# An antibody Fv against the acidic helical face of ZapA

A glutamate sits midway along a helix of cell division protein ZapA from Bacillota, its charge flanked by leucines and alanines. An antibody Fv is modelled against this mixed acidic and nonpolar surface.

Target sequence: MNFPDMVQGENGLLIELRCNNTFNEQLFADITDYLNKHLSEWKTNGSIPVADAVSIFNLIDDLAGGNRFLSEKTALRVEDAALEIQDIISELEP

Starting design: VH: EVQLVESGGGLVQPGGSLKLSCAASGFTFSKYLMNWVRQAPGKGLEWVARIGPKLKNYDTYYADSVKDRFTISRDDSKNTAYLQMNNLKTEDTAVYYCARLNVRDGGSIDYWGQGTLVTVSS VL: QTVVTQEPSLTVSPGGTVTLTCGSSTGESVEDLVYNWVQQKPGQAPRGLIGSTSNRLSGTPARFSGSLLGGKAALTLSGVQPEDEAEYYCLLALVTSGVFGGGTKLTVL

Structure prediction before any mutation:
């Protein structure tokens, strides 16, 4: 499964979260592993592939979204996940 | 070391207003959710309000007992949370604590201030 | 309106074991909920003990453990010390709301 599909594909993290109130831990781990593996390359190159950049934006935007229809445990997990992605991506800062 | 210091408490008449401050130090304030919790004399703890981080657009939630009278806010540049209390009632008399919510460990209220006393009395 | 229920008081001998419980009126499965435990000694500010249902917070002695038992959150003290005499509050729901239980007064005799 490629990175855009992991994030927002038919069986991706964001679809399972919003449609099923389910935070898929394995998909999130795969997403963070992908990001961590590519950070130094992206920083060295000064660029991110467009598909990866769009997927990162959609990931952060959705995880930062409202908690109204989530259970409290899922809402907490989403809050944590949003902060974790922000921390990982902050490694790209000069 | 993590510290939370409340201030702004005092004596106020019913119908009055007061603004509390919670000065934070020893951690990255902007990444944490902040809470106000109160304790009336001789009573238990009552959650009052919560404010989220900038990433969550500073979303706010309130206990029904204070909704529309109290406003929680924060200034991340000053590492400070606030509680604006309007139209105070005698039942609002309590020690007011600020408390930090850490969501990264799965949800913990981990640090508390020492509290500031608000007395609402005629 | 959610209600969180705790035993009003419990007594334990020094060195004994006691379990405090925390139930909620939400009707949700206990594994879909998140609980915190807070200690307050007389004349002092509250102190976080257990976060995320079972995680001991910084400075919490190893004799304190959090768990889920029989559809409720539980705080177990093993080898209770005289300084554990305090009021213990359970807190449910942390992100969209917060509900404290009425507190359990633990007496160590």
């Amino acid at each position: 499964m490629n990175f855009p599909d992991m994030v927002q594909g038919e069986n991706g993290l964001l679809i399972e979260l919003r449609c099923n109130n389910t935070f898929n831990e394995q998909l999130f781990a795969d997403i963070t592993d992908y990001l961590n593996k590519h950070l130094s390359e992206w920083k060295t190159n000064g660029s991110i592939p467009v598909a990866d950049a769009v997927s990162i934006f959609n990931l952060i935007d959705d995880l930062a979204g409202g908690n109204r229809f989530l259970s409290e445990k899922t809402a907490l997990r989403v809050e944590d996940a949003a902060l974790e992605i922000q921390d990982i991506i902050s490694e790209l800062e000069p | 070391e993590v510290q939370l210091v409340e201030s702004g408490g005092g004596l106020v008449q019913p119908g009055g207003s007061l603004k509390l401050s919670c000065a934070a130090s020893g951690f990255t304030f902007s990444k944490y959710l902040m809470n106000w919790v109160r304790q009336a004399p001789g009573k238990g703890l009552e959650w009052v309000a919560r404010i989220g981080p900038k990433l969550k657009n500073y979303d706010t939630y309130y206990a029904d007992s204070v909704k529309d009278r109290f406003t929680i806010s924060r200034d991340d540049s000053k590492n400070t949370a606030y509680l604006q209390m309007n139209n105070l009632k005698t039942e609002d008399t309590a020690v007011y604590y600020c408390a930090r919510l850490n969501v990264r460990d799965g949800g913990s209220i981990d640090y508390w201030g020492q509290g500031t006393l608000v007395t609402v009395s005629s | 309106q959610t209600v969180v229920t705790q035993e009003p008081s419990l007594t334990v001998s020094p060195g004994g074991t006691v379990t405090l419980t925390c139930g909620s009126s939400t009707g949700e499965s206990v594994e879909d909920l998140v609980y915190n435990w807070v200690q307050q000694k007389p004349g002092q500010a509250p102190r976080g003990l257990i976060g995320s249902t079972s995680n001991r917070l910084s400075g919490t002695p190893a004799r304190f453990s959090g768990s889920l038992l029989g559809g409720k959150a539980a705080l177990t003290l093993s080898g209770v010390q005289p300084e554990d005499e305090a009021e213990y509050y359970c807190l449910l729901a942390l992100v969209t709301s917060g509900v404290f239980g009425g507190g359990t007064k633990l007496t160590v005799l």

That glutamate is target E79. Beside it, A64, A82 and L83 form a nonpolar patch, while E72, D80 and D87 spread negative charge along the helix. Binder residues are always marked heavy or light, and unmarked residues belong to the target. Numbering runs sequentially along each chain and follows no antibody scheme.

All structures and binding outcomes here are computed, not measured. Each mutant is compared with the parent, the best design up to that point.

## The loops around E79

The first mutant combines heavy K56F, heavy V103L and light V95R. In the parent, heavy K56 forms a salt bridge with E79 and hydrogen bonds to the backbone of A64 and G65. Heavy V103 rests on L76 and E79, and light V95 lies against N67, E72, A75 and L76. With these mutations, predicted binding improves greatly, and the mutant becomes the parent.

Heavy F56 covers A64, E79 and L83, heavy L103 reaches E79, D80 and L83, and light R95 takes over the salt bridge to E79. The set plausibly buries more nonpolar surface while keeping the glutamate paired, though this mutant alone cannot divide the credit.

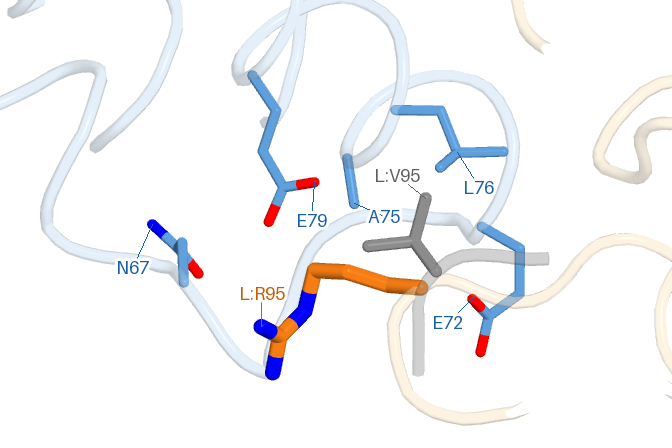
Light V95R, with the old side chain in gray, the new one in orange, and target N67, E72, A75, L76 and E79 in blue. The close-ups each come from a single predicted structure, whose polar contacts are dashed; the discussion ignores those that don't recur across predictions.

Heavy F56K puts lysine back where the ring touches A64, E79 and L83. The predicted consequence for complex formation is a loss. Lysine hydrogen bonds to the A64 backbone but gives up packing on A64 and L83, and light R95 loses its bridge to E79. Nonpolar coverage appears to be worth more here than the polar contact.

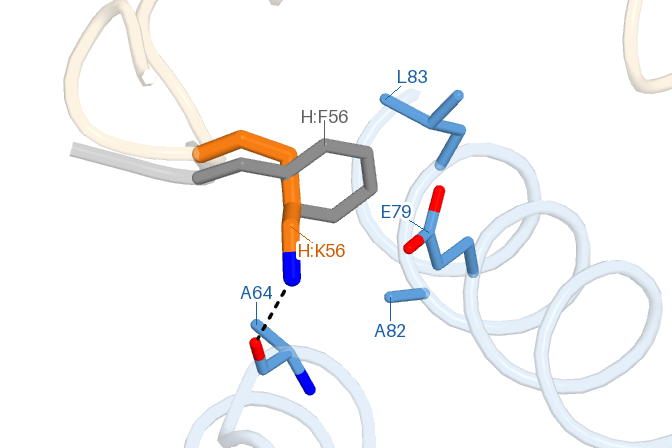
Heavy F56K beside target A64, E79, A82 and L83.

Heavy F56V comes together with light L33F and light A93K. In the parent, heavy F56 covers A64, E79 and L83, light L33 leans on E72, and light A93 only grazes L76. The variant shows sharply reduced binding in the prediction. No reliable pose emerges, so there are no new contacts to read. Valine may be too short to replace the ring, but either light mutation could also contribute.

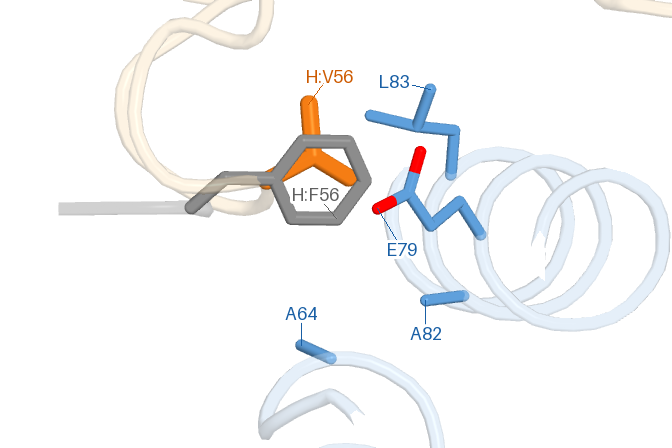
Heavy F56V with target A64, E79, A82 and L83.

## The heavy loops over L83

Heavy L55Q changes a leucine that nestles against A64, A82, L83 and Q86. Were the binder to take it on, the expected result would be a large loss of binding. The mutant cannot be placed on the target with confidence. Glutamine is close to leucine in size, so the likely trouble is a polar amide on a mostly nonpolar patch.

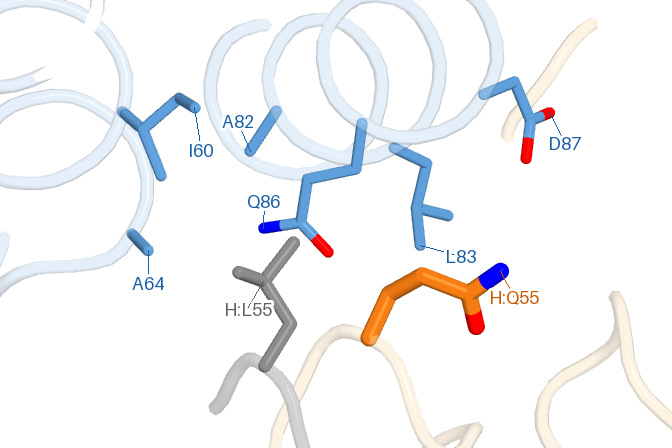
Heavy L55Q among target I60, A64, A82, L83, Q86 and D87.

Heavy L103P replaces the CDR-H3 leucine lying across E79, D80 and L83. This variant is predicted to lose affinity. Proline keeps only the contact with L83. Its compact ring probably cannot span the same surface, and it may also constrain the loop.

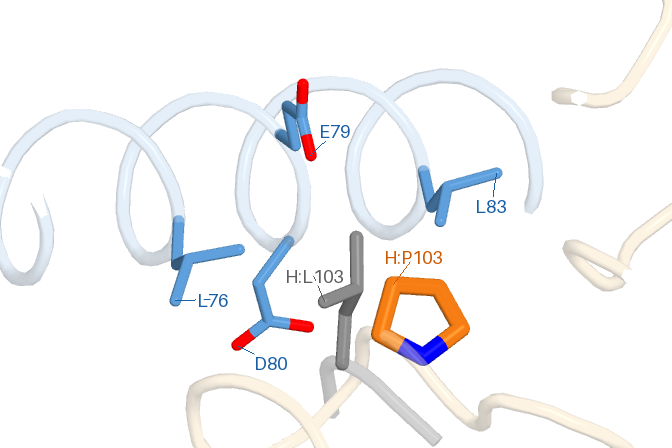
Heavy L103P facing target L76, E79, D80 and L83.

The next mutant joins heavy L103P with heavy F56L and light E28A. The parent's heavy F56 and heavy L103 together cover A64, E79, D80 and L83, while light E28 sits near the like-charged E72. With this combination, modelled binding suffers. Heavy L56 misses L83, heavy P103 touches only L83, and light A28 makes no lasting contact. Any relief of charge repulsion seems too small to offset the lost packing.

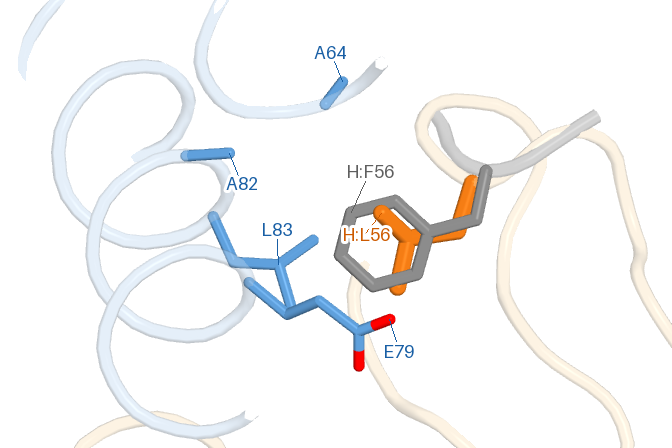
Heavy F56L next to target A64, E79, A82 and L83.

Heavy F56R places a long cationic side chain where phenylalanine meets A64, E79 and L83. Its computed effect on complex formation is a large loss. Without a dependable pose, contacts cannot explain the result. Taken with the lysine mutant, it suggests that this position needs to suit the nonpolar patch more than the nearby charge of E79.

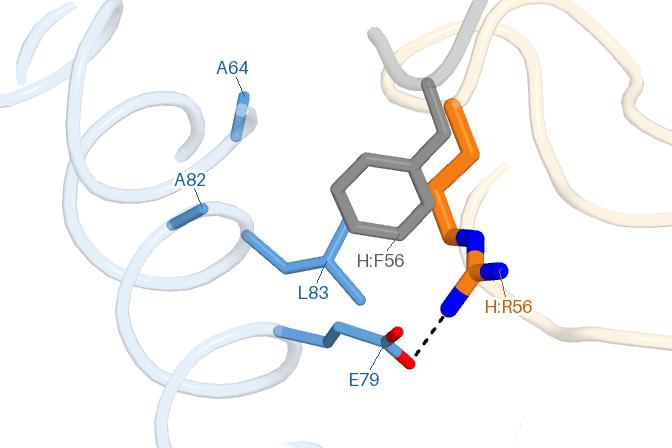
Heavy F56R alongside target A64, E79, A82 and L83.

## The heavy chain and the acidic side chains

Heavy R104G removes a side chain that rests on D80 and forms a salt bridge with D87. The variant shows improved predicted binding and becomes the parent. Glycine keeps the hydrogen bond from its backbone to D80 and adds nothing new, so the contacts do not explain the gain. Perhaps the loop settles more easily, and an exposed salt bridge is often worth little.

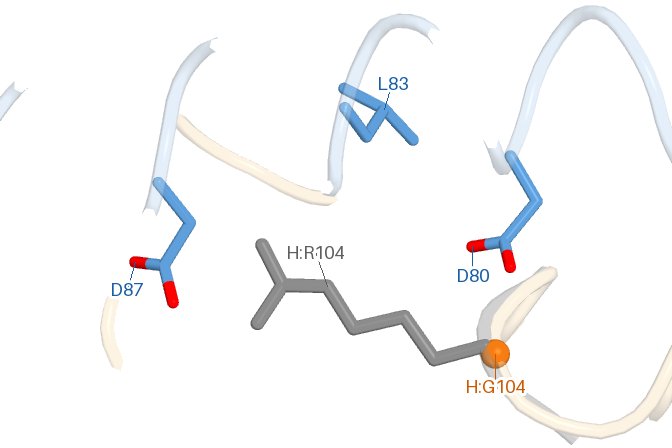
Heavy R104G with target D80, L83 and D87.

Heavy G52K adds a side chain at a CDR-H2 position that has no stable contact with the target. On taking it, the binder is expected to bind far better, and the mutation is carried forward.

Heavy K52 forms a salt bridge with E79. Light R95 leaves that glutamate and gains a hydrogen bond to the N67 backbone, while heavy F56 adds A82 and heavy L103 adds L76. The likely benefit is that E79 gets a partner from a previously unused position, leaving the neighbouring residues free to fit more closely.

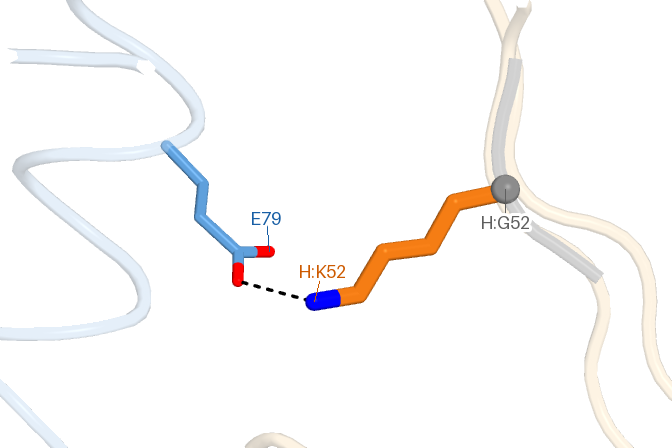
Heavy G52K and target E79.

## Packing along the helix

Light L33V shortens a CDR-L1 leucine that leans on E72. The variant is predicted to keep about the same affinity, and the parent stays. Valine leaves E72 and merely brushes K73, which suggests that the leucine's contact contributes little.

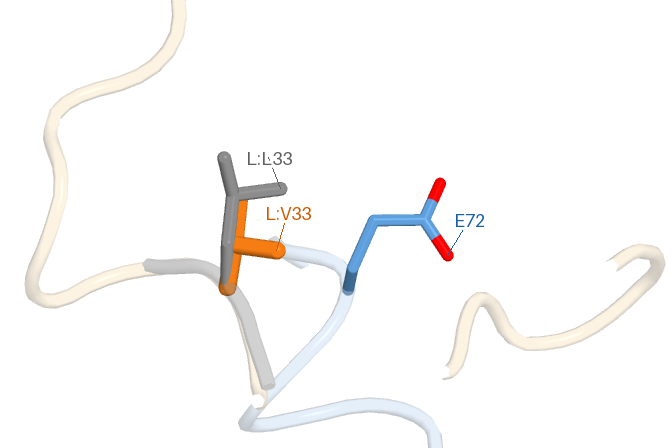
Light L33V near target E72.

Heavy L103P returns in the current parent, where the leucine touches L76, E79 and D80. With proline here, predicted binding suffers. As before, it reaches only L83, so the need for leucine's reach seems to persist after the changes around it.

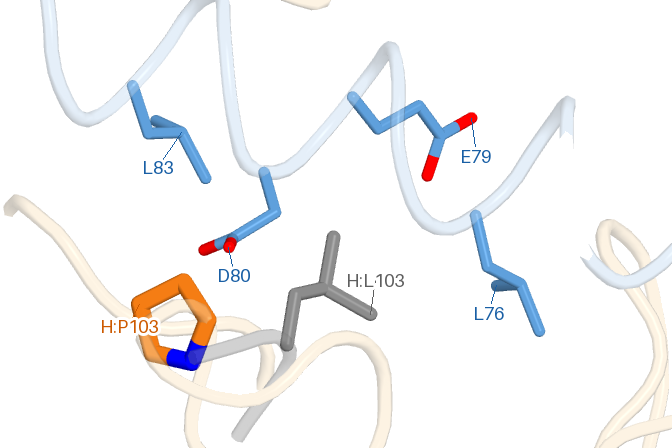
Heavy L103P beside target L76, E79, D80 and L83.

Heavy F56L, now on its own, replaces a ring that covers A64, E79, A82 and L83. The modelled consequence for the complex is a loss. Leucine holds A64 and E79 but misses A82 and L83, and heavy L55 slips off A64. Nonpolar character alone appears insufficient without the breadth of the ring.

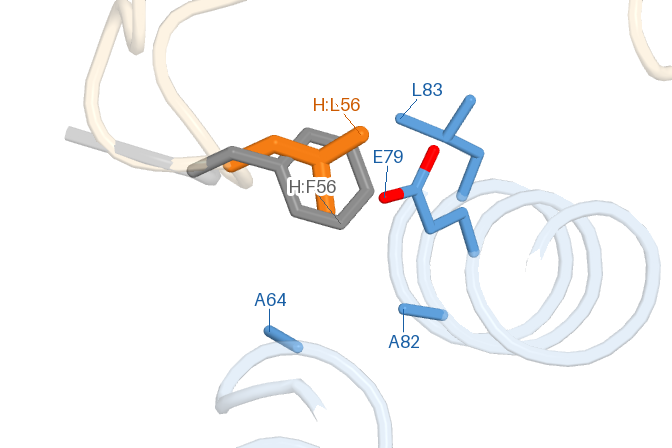
Heavy F56L facing target A64, E79, A82 and L83.

## The light loops and neighbouring heavy positions

Heavy K52H, light L33Q and light R95I arrive together. In the parent, heavy K52 pairs with E79 and light L33 touches E72. Light R95 forms a salt bridge with E72, rests on A75 and hydrogen bonds to the backbone of N67 and L70. The variant shows greatly reduced computed binding.

Heavy H52 offers E79 a hydrogen bond in place of the salt bridge, and light Q33 skims K73. Light I95 lies against E72, A75, L76 and E79 and keeps its backbone hydrogen bond to E72, but arginine's side-chain bonds are gone. Withdrawing positive charge from both glutamates is a likely cause, though the mutations are not tested separately.

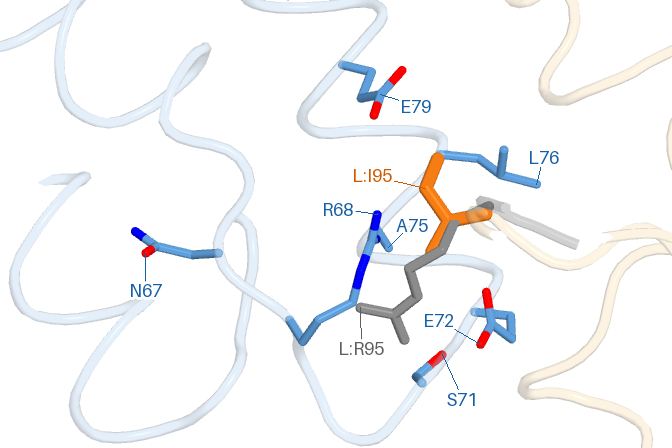
Light R95I among target N67, R68, S71, E72, A75, L76 and E79.

Light V30P alters a CDR-L1 residue with no persistent target contact. Were the binder to adopt it, the predicted result would be essentially no change in binding, so the parent stays. Proline also stays clear of the target, and the loop apparently tolerates it.

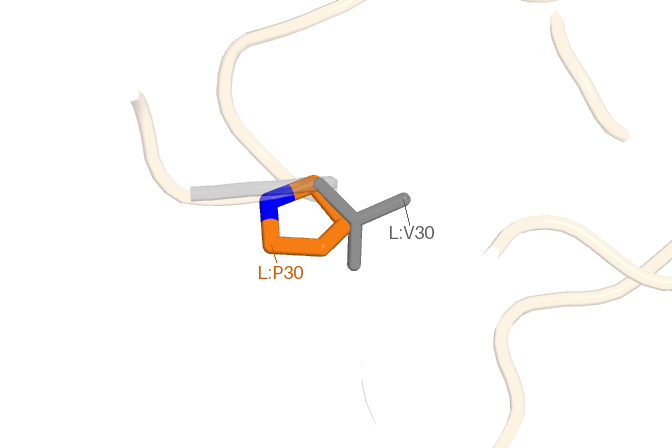
Light V30P, with no target residue close enough to be drawn.

Heavy L103V restores the starting valine where leucine spans L76, E79 and D80. This variant is expected to lose affinity. Valine touches only D80, and the backbone of heavy G104 loses its hydrogen bond to that residue. As with proline, a shorter side chain seems unable to seat CDR-H3 as well on the helix.

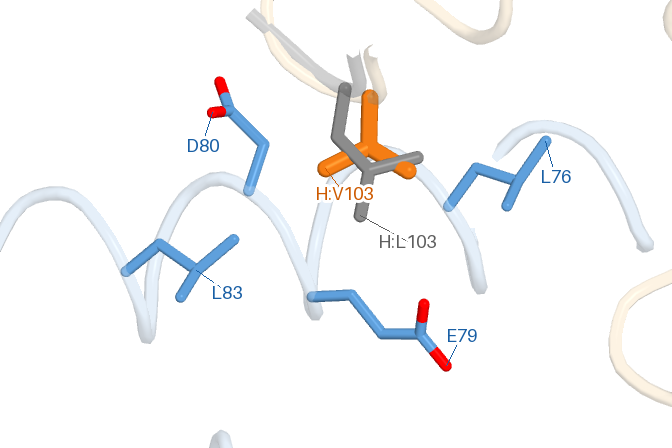
Heavy L103V with target L76, E79, D80 and L83.

Heavy G104N is combined with light D32L and light L94N. In the parent, the backbone of heavy G104 bonds to D80, light D32 touches S71 and shares a backbone hydrogen bond with K73, and light L94 rests on E72. With this set, predicted binding suffers.

Each new residue keeps those contacts. Elsewhere, light L33 comes off E72, and light E28 is no longer near that like charge. CDR-L1 may shift, or CDR-H3 may prefer glycine, but the contacts point to no single cause.

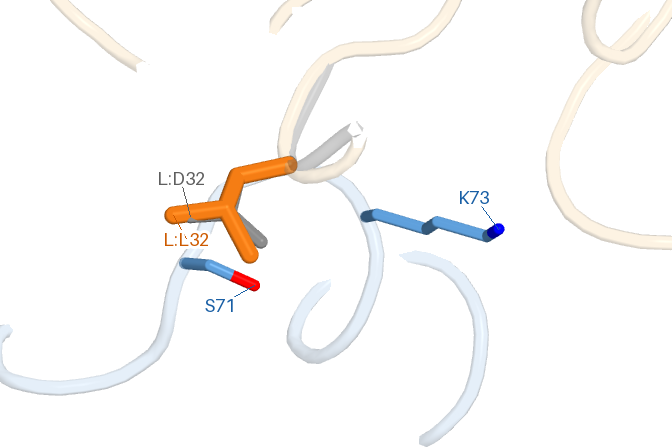
Light D32L beside target S71 and K73.

## The whole interface

The best design overall carries heavy G52K, heavy K56F, heavy V103L, heavy R104G and light V95R. It is predicted to bind far better than the start, and its interface is modelled with confidence.

Final design: VH: EVQLVESGGGLVQPGGSLKLSCAASGFTFSKYLMNWVRQAPGKGLEWVARIKPKLFNYDTYYADSVKDRFTISRDDSKNTAYLQMNNLKTEDTAVYYCARLNLGDGGSIDYWGQGTLVTVSS VL: QTVVTQEPSLTVSPGGTVTLTCGSSTGESVEDLVYNWVQQKPGQAPRGLIGSTSNRLSGTPARFSGSLLGGKAALTLSGVQPEDEAEYYCLLALRTSGVFGGGTKLTVL

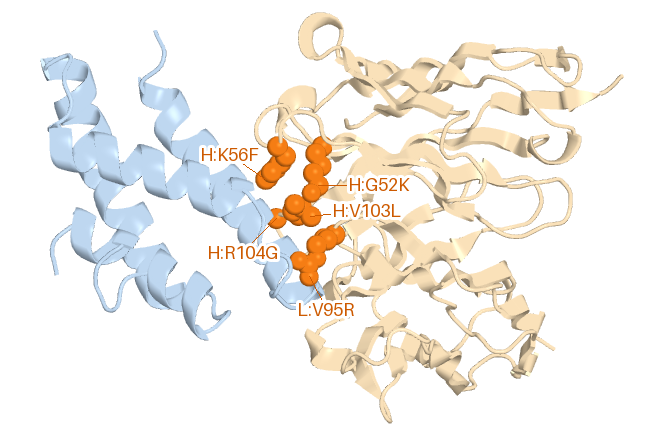
The whole final complex, with the target in pale blue, the binder in pale orange and the side chains that differ from the start as orange spheres.

The predictions favor broad nonpolar coverage of the helical face. Leucine at heavy 55 and phenylalanine at heavy 56 cover A64, A82 and L83, while leucine at heavy 103 spans L76, E79 and D80. Around that core they favor well-placed positive charge, with lysine at heavy 52 for E79 and arginine at light 95 for E72 and the adjoining loop backbone, although the evidence for that arginine comes only from combined mutants. At heavy 104, glycine is preferred to arginine despite the lost salt bridge. Light 30 tolerates proline, and light 33 tolerates valine.

The same predictions argue against a polar side chain at heavy 55, a cationic or smaller one at heavy 56, and a shorter one at heavy 103. They favor pairing the target's glutamates from positions where a charge costs the nonpolar patch none of its cover.